Q: What surface does this nanobody cover on its target, a FAS1-like dehydratase domain-containing protein from a Dehalococcoidia bacterium?

Target sequence: MSEKPIISDEFKDKTGVALELGVYEIEKGMLQKFARAIDDPNPLWETIAPPIFIVTIGGEQFGEKLITPMFQDGLLHGSTELEFFQPVRPGDKITVTGKIASIRERSRMAFVTFEISYTNQKHELVARCQQTMIAYHTEKAKND

Starting nanobody: EVQLVESGGGLVQAGGSLRLSCVASGINLSFGVLAWYRQPPGNERDWVATIVMFFKYYADSVKGRFTVSRDNAKNTLYLQMNSLEPEDTATYYCWDYNHDIWGQGTLVTVSS

Here is the predicted structure of the unmutated complex.
């Protein structure tokens, strides 16, 4: 009897295929709210976003469209890498794109790396995030 | 429907510990900006802690005593409160930045 695969073949077939997660218009009020939420009153944040602000957009869609459908059992966060290339300002329209960059299965685990790209209205890359997740079958799944 | 529900509040003696939970439904907390605020009796709501992905920010009054964390599998935000003092007495609220929604709060009373 063959074991249930950790990552289904439909997701392996989608490796490298970019999925648009949403388009977000950046407003001054968003930046002010974010600055207050992290208690950083730097007046510069009225004209440009703190770099980490970019992670506040598109994450729900990433979770719903890529994470939740793929992982039905044990899941651990492996690593996160963030790169920032250009500032984000009020009035920018940011397109958030996600893809499965790689899937590596070994033993009873699968290492899935996602790439999330943030692109402005001029088609310039403003940020990139890579997240590696580790999927595995829990003890309950083995007993079935 | 989007909801945040806090729990874990109660009466505790000074020097004690509590862990608050904030369970989300209708939204995914995994990639959001999440925060704890508190409202002492008769006062305005004060910021306590914020988590952005893996970065954690704390008010000076709670640094070293409180820890914010998130369990993505349970869609739950936590606040571990250690070395509690009577001035920590307040109703504690969780807040989701992206949707600008608040929970109903959980009361923490710290007796001397």
């Amino acid at each position: 009897m063959s074991e249930k695969p950790i990552i289904s073949d439909e997701f392996k077939d989608k490796t490298g295929v970019a999925l648009e997660l949403g388009v977000y218009e950046i407003e001054k009020g968003m930046l002010q709210k974010f600055a207050r939420a992290i208690d950083d009153p730097n007046p510069l944040w009225e004209t440009i976003a703190p770099p980490i602000f970019i992670v506040t957009i598109g994450g729900e869609q990433f979770g719903e469209k890529l994470i939740t459908p793929m992982f039905q059992d044990g899941l651990l966060h492996g690593s996160t890498e963030l790169e920032f290339f250009q500032p984000v300002r009020p009035g920018d329209k940011i397109t958030v794109t996600g893809k499965i960059a790689s899937i590596r299965e070994r033993s009873r685990m699968a290492f899935v790396t996602f790439e999330i790209s943030y692109t402005n209205q001029k088609h310039e890359l403003v940020a990139r995030c890579q997240q590696t997740m580790i999927a595995y079958h829990t003890e309950k799944a083995k007993n079935d | 429907e989007v909801q945040l529900v806090e729990s874990g509040g109660g009466l505790v003696q000074a020097g004690g510990s509590l862990r608050l939970s904030c369970v989300a439904s209708g939204i995914n907390l995994s990639f959001g900006v999440l925060a704890w605020y508190r409202q002492p009796p008769g006062n305005e709501r004060d910021w306590v802690a914020t988590i952005v992905m893996f970065f954690k920010y704390y008010a000076d009054s709670v640094k070293g005593r409180f820890t914010v964390s998130r369990d993505n599998a349970k869609n739950t935000l936590y606040l571990q409160m250690n070395s509690l003092e009577p001035e920590d007495t307040a109703t504690y609220y969780c807040w989701d930045y992206n949707h600008d929604i608040w929970g109903q709060g959980t009361l923490v009373t710290v007796s001397s």

A: A largely hydrophobic patch of helices and neighbouring strands. Structures and binding effects alike are computational predictions, not measurements. Numbering is sequential along each chain, not an antibody scheme.

Q: The binder's CDR3 residue Tyr97 hydrogen-bonds to target Met30 and Lys33 and contacts Phe34, Ala37 and Thr56. Does Tyr97 to Gly make binding less effective?

A: Yes, less effective, by prediction. Glycine only grazes Lys33, and new contacts elsewhere apparently cannot make up for the missing ring.

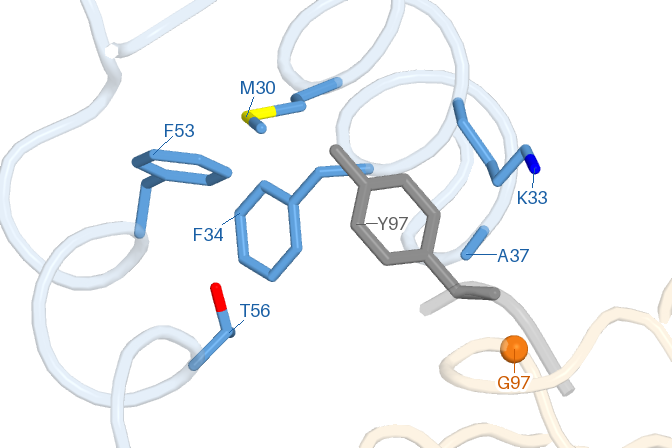
Tyr97 to Gly near target Met30, Lys33 and Phe34, with the old side chain gray, the new residue orange and the target blue. The close-ups each come from a single predicted structure, whose polar contacts are dashed; a bond that most other predictions lack is treated as absent in the text.

Q: In CDR2, Tyr57 rests against target Ile38. What is the verdict on Tyr57 to Gln?

A: Unfavourable; predicted binding goes down. Glutamine still reaches Ile38, but a polar amide probably suits that hydrocarbon less than a ring does.

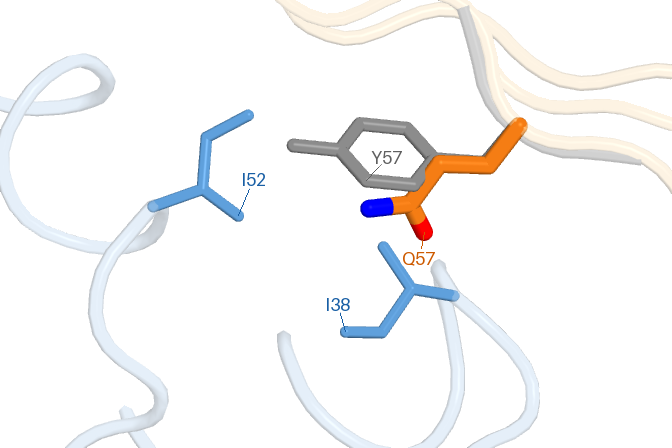
Tyr57 to Gln near target Ile38 and Ile52, with the old binder laid onto the new pose.

Q: At that same Ile38 contact, does Tyr57 to Ser raise, lower or preserve binding?

A: It lowers predicted binding. Serine hardly reaches Ile38, probably leaving it poorly covered.

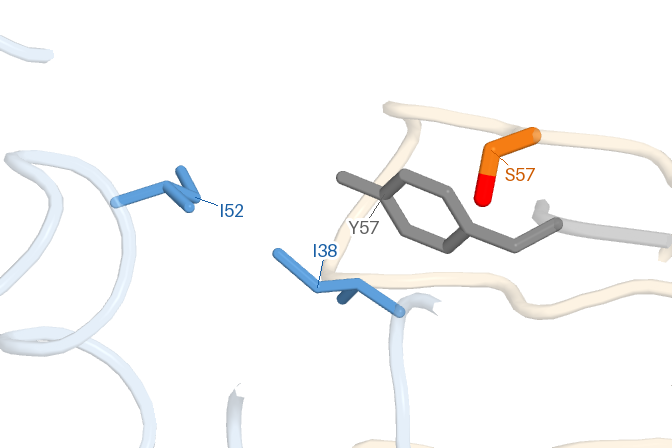
Tyr57 to Ser near target Ile38 and Ile52.

Q: Ser30, in CDR1, has no consistent target contact. Would Ser30 to Phe hurt the binder's grip?

A: No, it is expected to improve it. The ring meets target Ile67, His77 and Met133, likely burying surface that serine leaves unused. This becomes the running best.

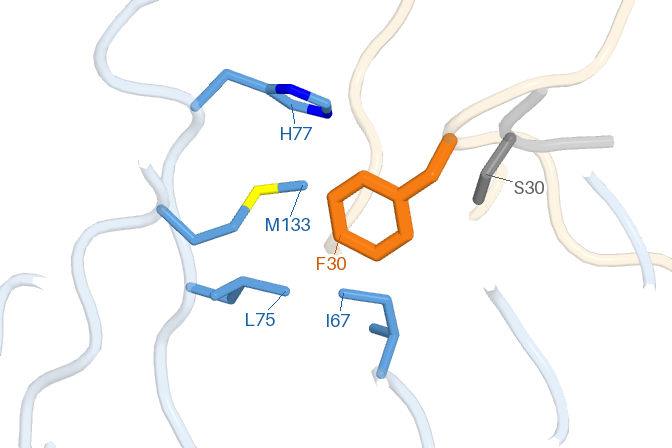
Ser30 to Phe near target Ile67, His77 and Met133.

Q: Tyr97 here hydrogen-bonds to target Met30 and Lys33 and contacts Phe34 and Thr56. Does Tyr97 to Phe lose or gain affinity against the running best?

A: Neither, as modelled, so tyrosine stays. The bond to Met30's backbone goes while the other contacts remain, suggesting the ring matters more than the hydroxyl.

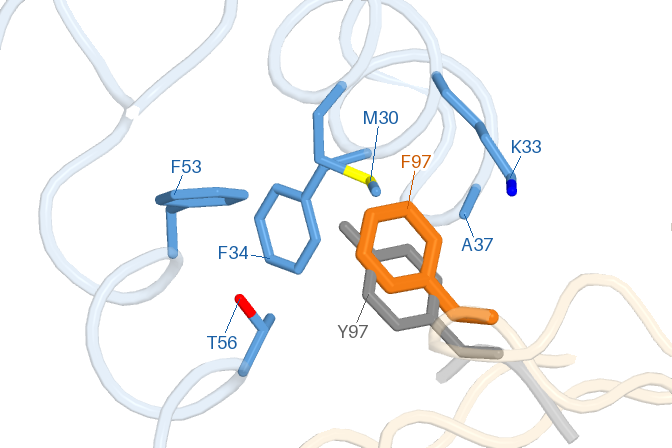
Tyr97 to Phe near target Met30, Lys33, Phe34 and Thr56.

Q: Asn98, in CDR3, now only brushes target Thr56. How would Asn98 to Trp change the interaction?

A: It is predicted to strengthen it. Tryptophan lies against target Met30, Phe53, Thr56 and Ile57 and hydrogen-bonds to Thr56. That broad burial probably outweighs the binder's Tyr97 losing its Lys33 bond and Thr56 contact. Trp98 joins Phe30 in the running best.

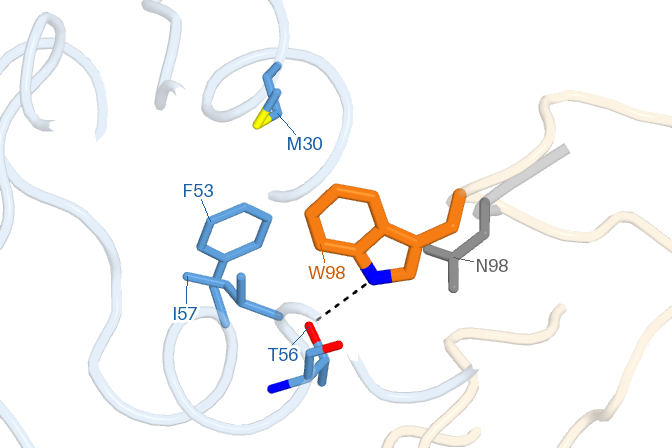
Asn98 to Trp near target Met30, Phe53, Thr56 and Ile57.

Q: Phe30 now touches target Phe62, Ile67, Gln131 and Met133. Does Phe30 to Trp make the binder less effective?

A: No; about equally effective in the prediction, so Phe30 remains. Tryptophan keeps Ile67 and Met133 and trades the others for Leu75. Either aromatic seems to cover this patch adequately.

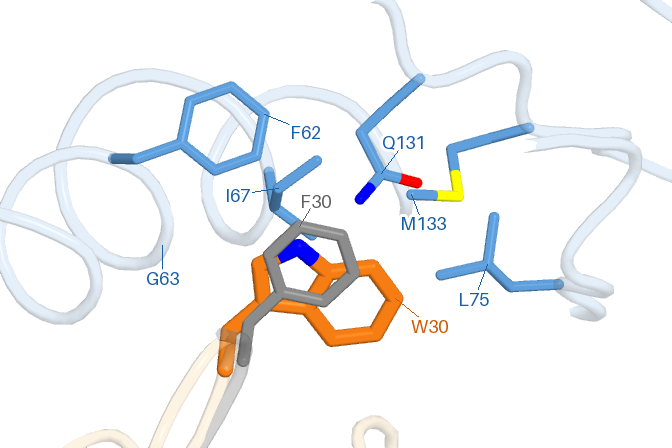
Phe30 to Trp near target Phe62, Ile67, Leu75 and Met133.

Q: Tyr57 still sits against target Ile38. What is the verdict on Tyr57 to Phe?

A: Neutral; computed binding is flat, and tyrosine stays. Phenylalanine holds Ile38 and adds target Ile52. Given glutamine and serine, the ring appears to be what counts.

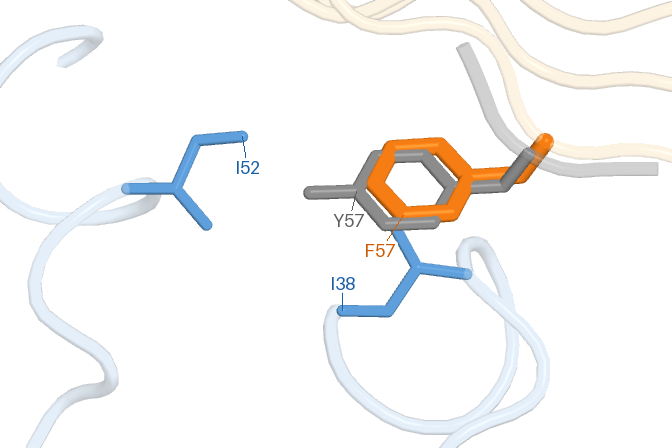
Tyr57 to Phe near target Ile38 and Ile52.

Q: Val33, in CDR1, nestles against target Phe34 and Thr56. Does Val33 to Tyr raise, lower or preserve binding?

A: It lowers predicted binding sharply. The complex can no longer be placed reliably, so contacts cannot explain the drop. Tyrosine may simply be too large for the space.

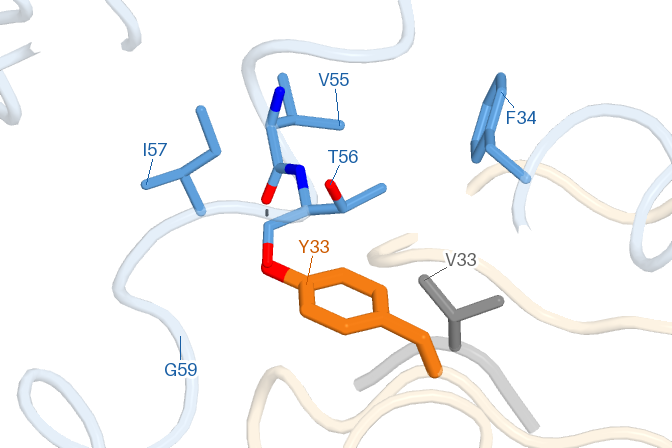
Val33 to Tyr near target Phe34, Val55 and Thr56.

Q: Phe55, in CDR2, leans on target Ile52. Would Phe55 to Trp hurt the grip?

A: No, binding is expected to hold steady. Tryptophan keeps Ile52 and also reaches target Leu82, but the extra bulk seems to add little. Phe55 stays.

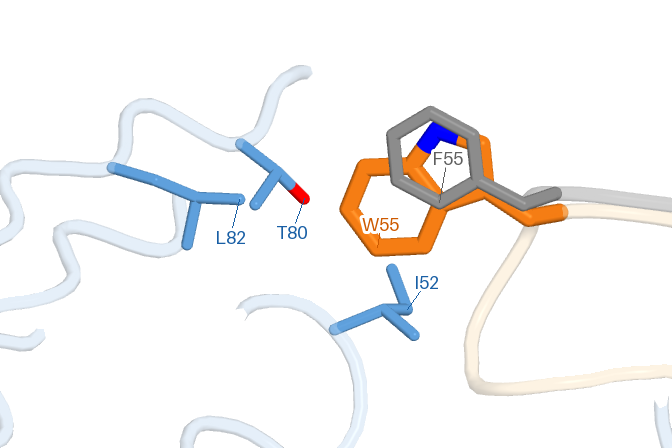
Phe55 to Trp near target Ile52 and Leu82.

Q: Its neighbour Phe54 contacts target His77. Does Phe54 to Trp lose or gain affinity?

A: Neither, by prediction, so it is not kept. Tryptophan retains the contact and adds a hydrogen bond to His77, which may merely replace bonds to water.

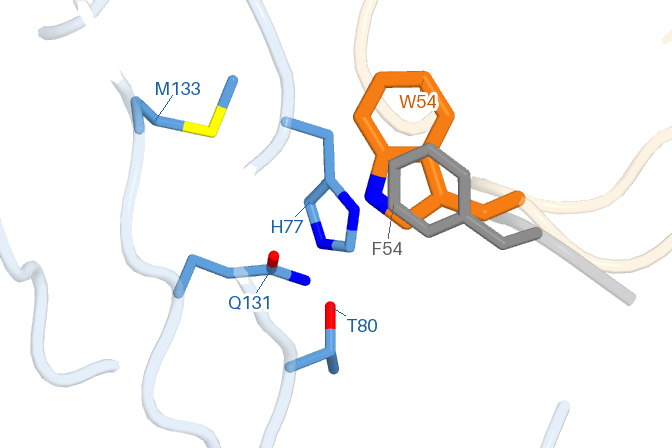
Phe54 to Trp near target His77 and Thr80.

Q: Back at the contact with target Ile52, how would Phe55 to Met change the interaction?

A: It likely wouldn't, as modelled, and Phe55 again stays. Methionine also touches Ile52, so a sizeable hydrophobic side chain seems enough, aromatic or not.

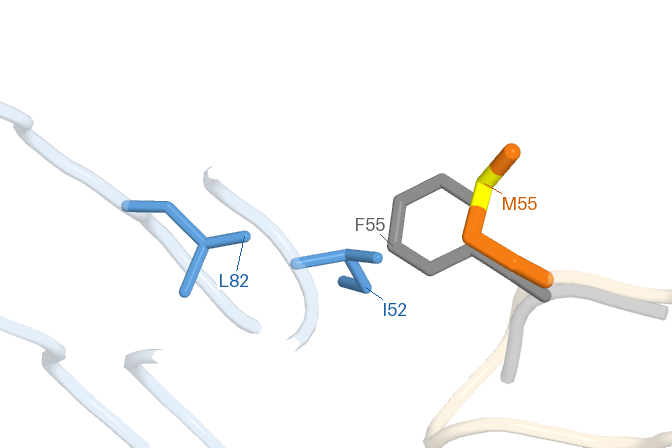
Phe55 to Met near target Ile52 and Leu82.

Q: Phe31, in CDR1, lies against target Gly59, Phe62 and Gln131. Does Phe31 to Asn make the binder less effective?

A: No, it is predicted to be more effective. Asparagine gives up that packing and hydrogen-bonds to Gln131. Meanwhile, the binder's Phe55 reaches target Leu82 and Tyr97 regains its Lys33 bond. A smaller, polar partner may suit the glutamine and let the loops settle. Asn31 enters the running best.

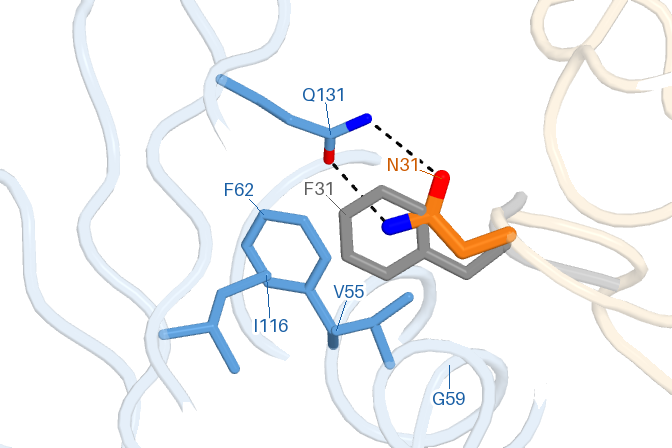
Phe31 to Asn near target Gly59, Phe62 and Gln131.

Q: Tyr97 now hydrogen-bonds to target Met30 and Lys33 and contacts Phe34 and Phe53. What is the verdict on Tyr97 to Asn?

A: Unfavourable; predicted binding goes down. Asparagine only skims target Lys33, Phe34 and Ala37, while the binder's Trp98 loses Thr56 and meets target Tyr24. As with glycine, the missing ring is the likely cause.

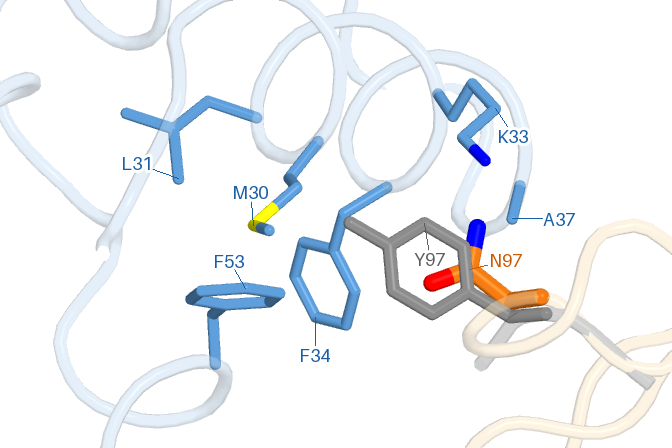
Tyr97 to Asn near target Lys33, Phe34, Ala37 and Phe53.

Q: Gly26, in CDR1, makes only glancing contact with target Glu60. Does Gly26 to Arg raise, lower or preserve binding?

A: It preserves predicted binding, and glycine stays. Arginine hardly engages Glu60 either, so the opposite charges probably sit too far apart to help.

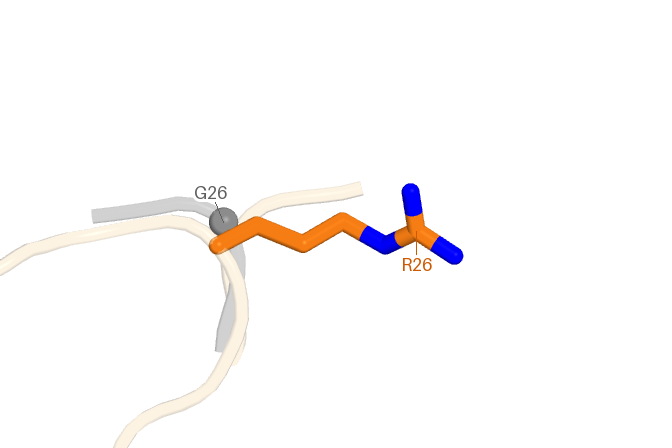
Gly26 to Arg, with no target residue close enough to be drawn.

Q: Which design is best overall?

A: The one combining Ser30 to Phe, Asn98 to Trp and Phe31 to Asn. It is predicted to bind far better than the start, with a confidently modelled interface.

Final nanobody: EVQLVESGGGLVQAGGSLRLSCVASGINLFNGVLAWYRQPPGNERDWVATIVMFFKYYADSVKGRFTVSRDNAKNTLYLQMNSLEPEDTATYYCWDYWHDIWGQGTLVTVSS

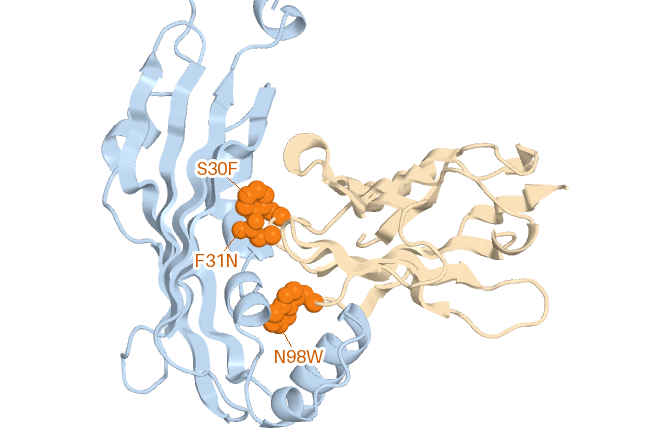
The final complex, with the target pale blue, the binder pale orange and side chains that differ from the start as orange spheres.

Q: What does this target want from a binder?

A: The predictions favor aromatics on its hydrophobic patches: Phe or Trp at binder position 30 against target Ile67 and Met133, Trp at 98 against Met30, Phe53 and Ile57, Tyr or Phe at 97 against Lys33 and Phe34, and either of those at 57 against Ile38. They prefer Asn to Phe at 31, facing target Gln131. Position 54 accepts Phe or Trp, and 55 also takes Met.

The binder's Trp47, Thr50 and Trp95 around target Ala37, and His99 at target Glu60, also support the modelled interface, though no step tests them. The predictions argue against small or polar replacements for the rings at 57 and 97, and most strongly against tyrosine in place of the compact Val33.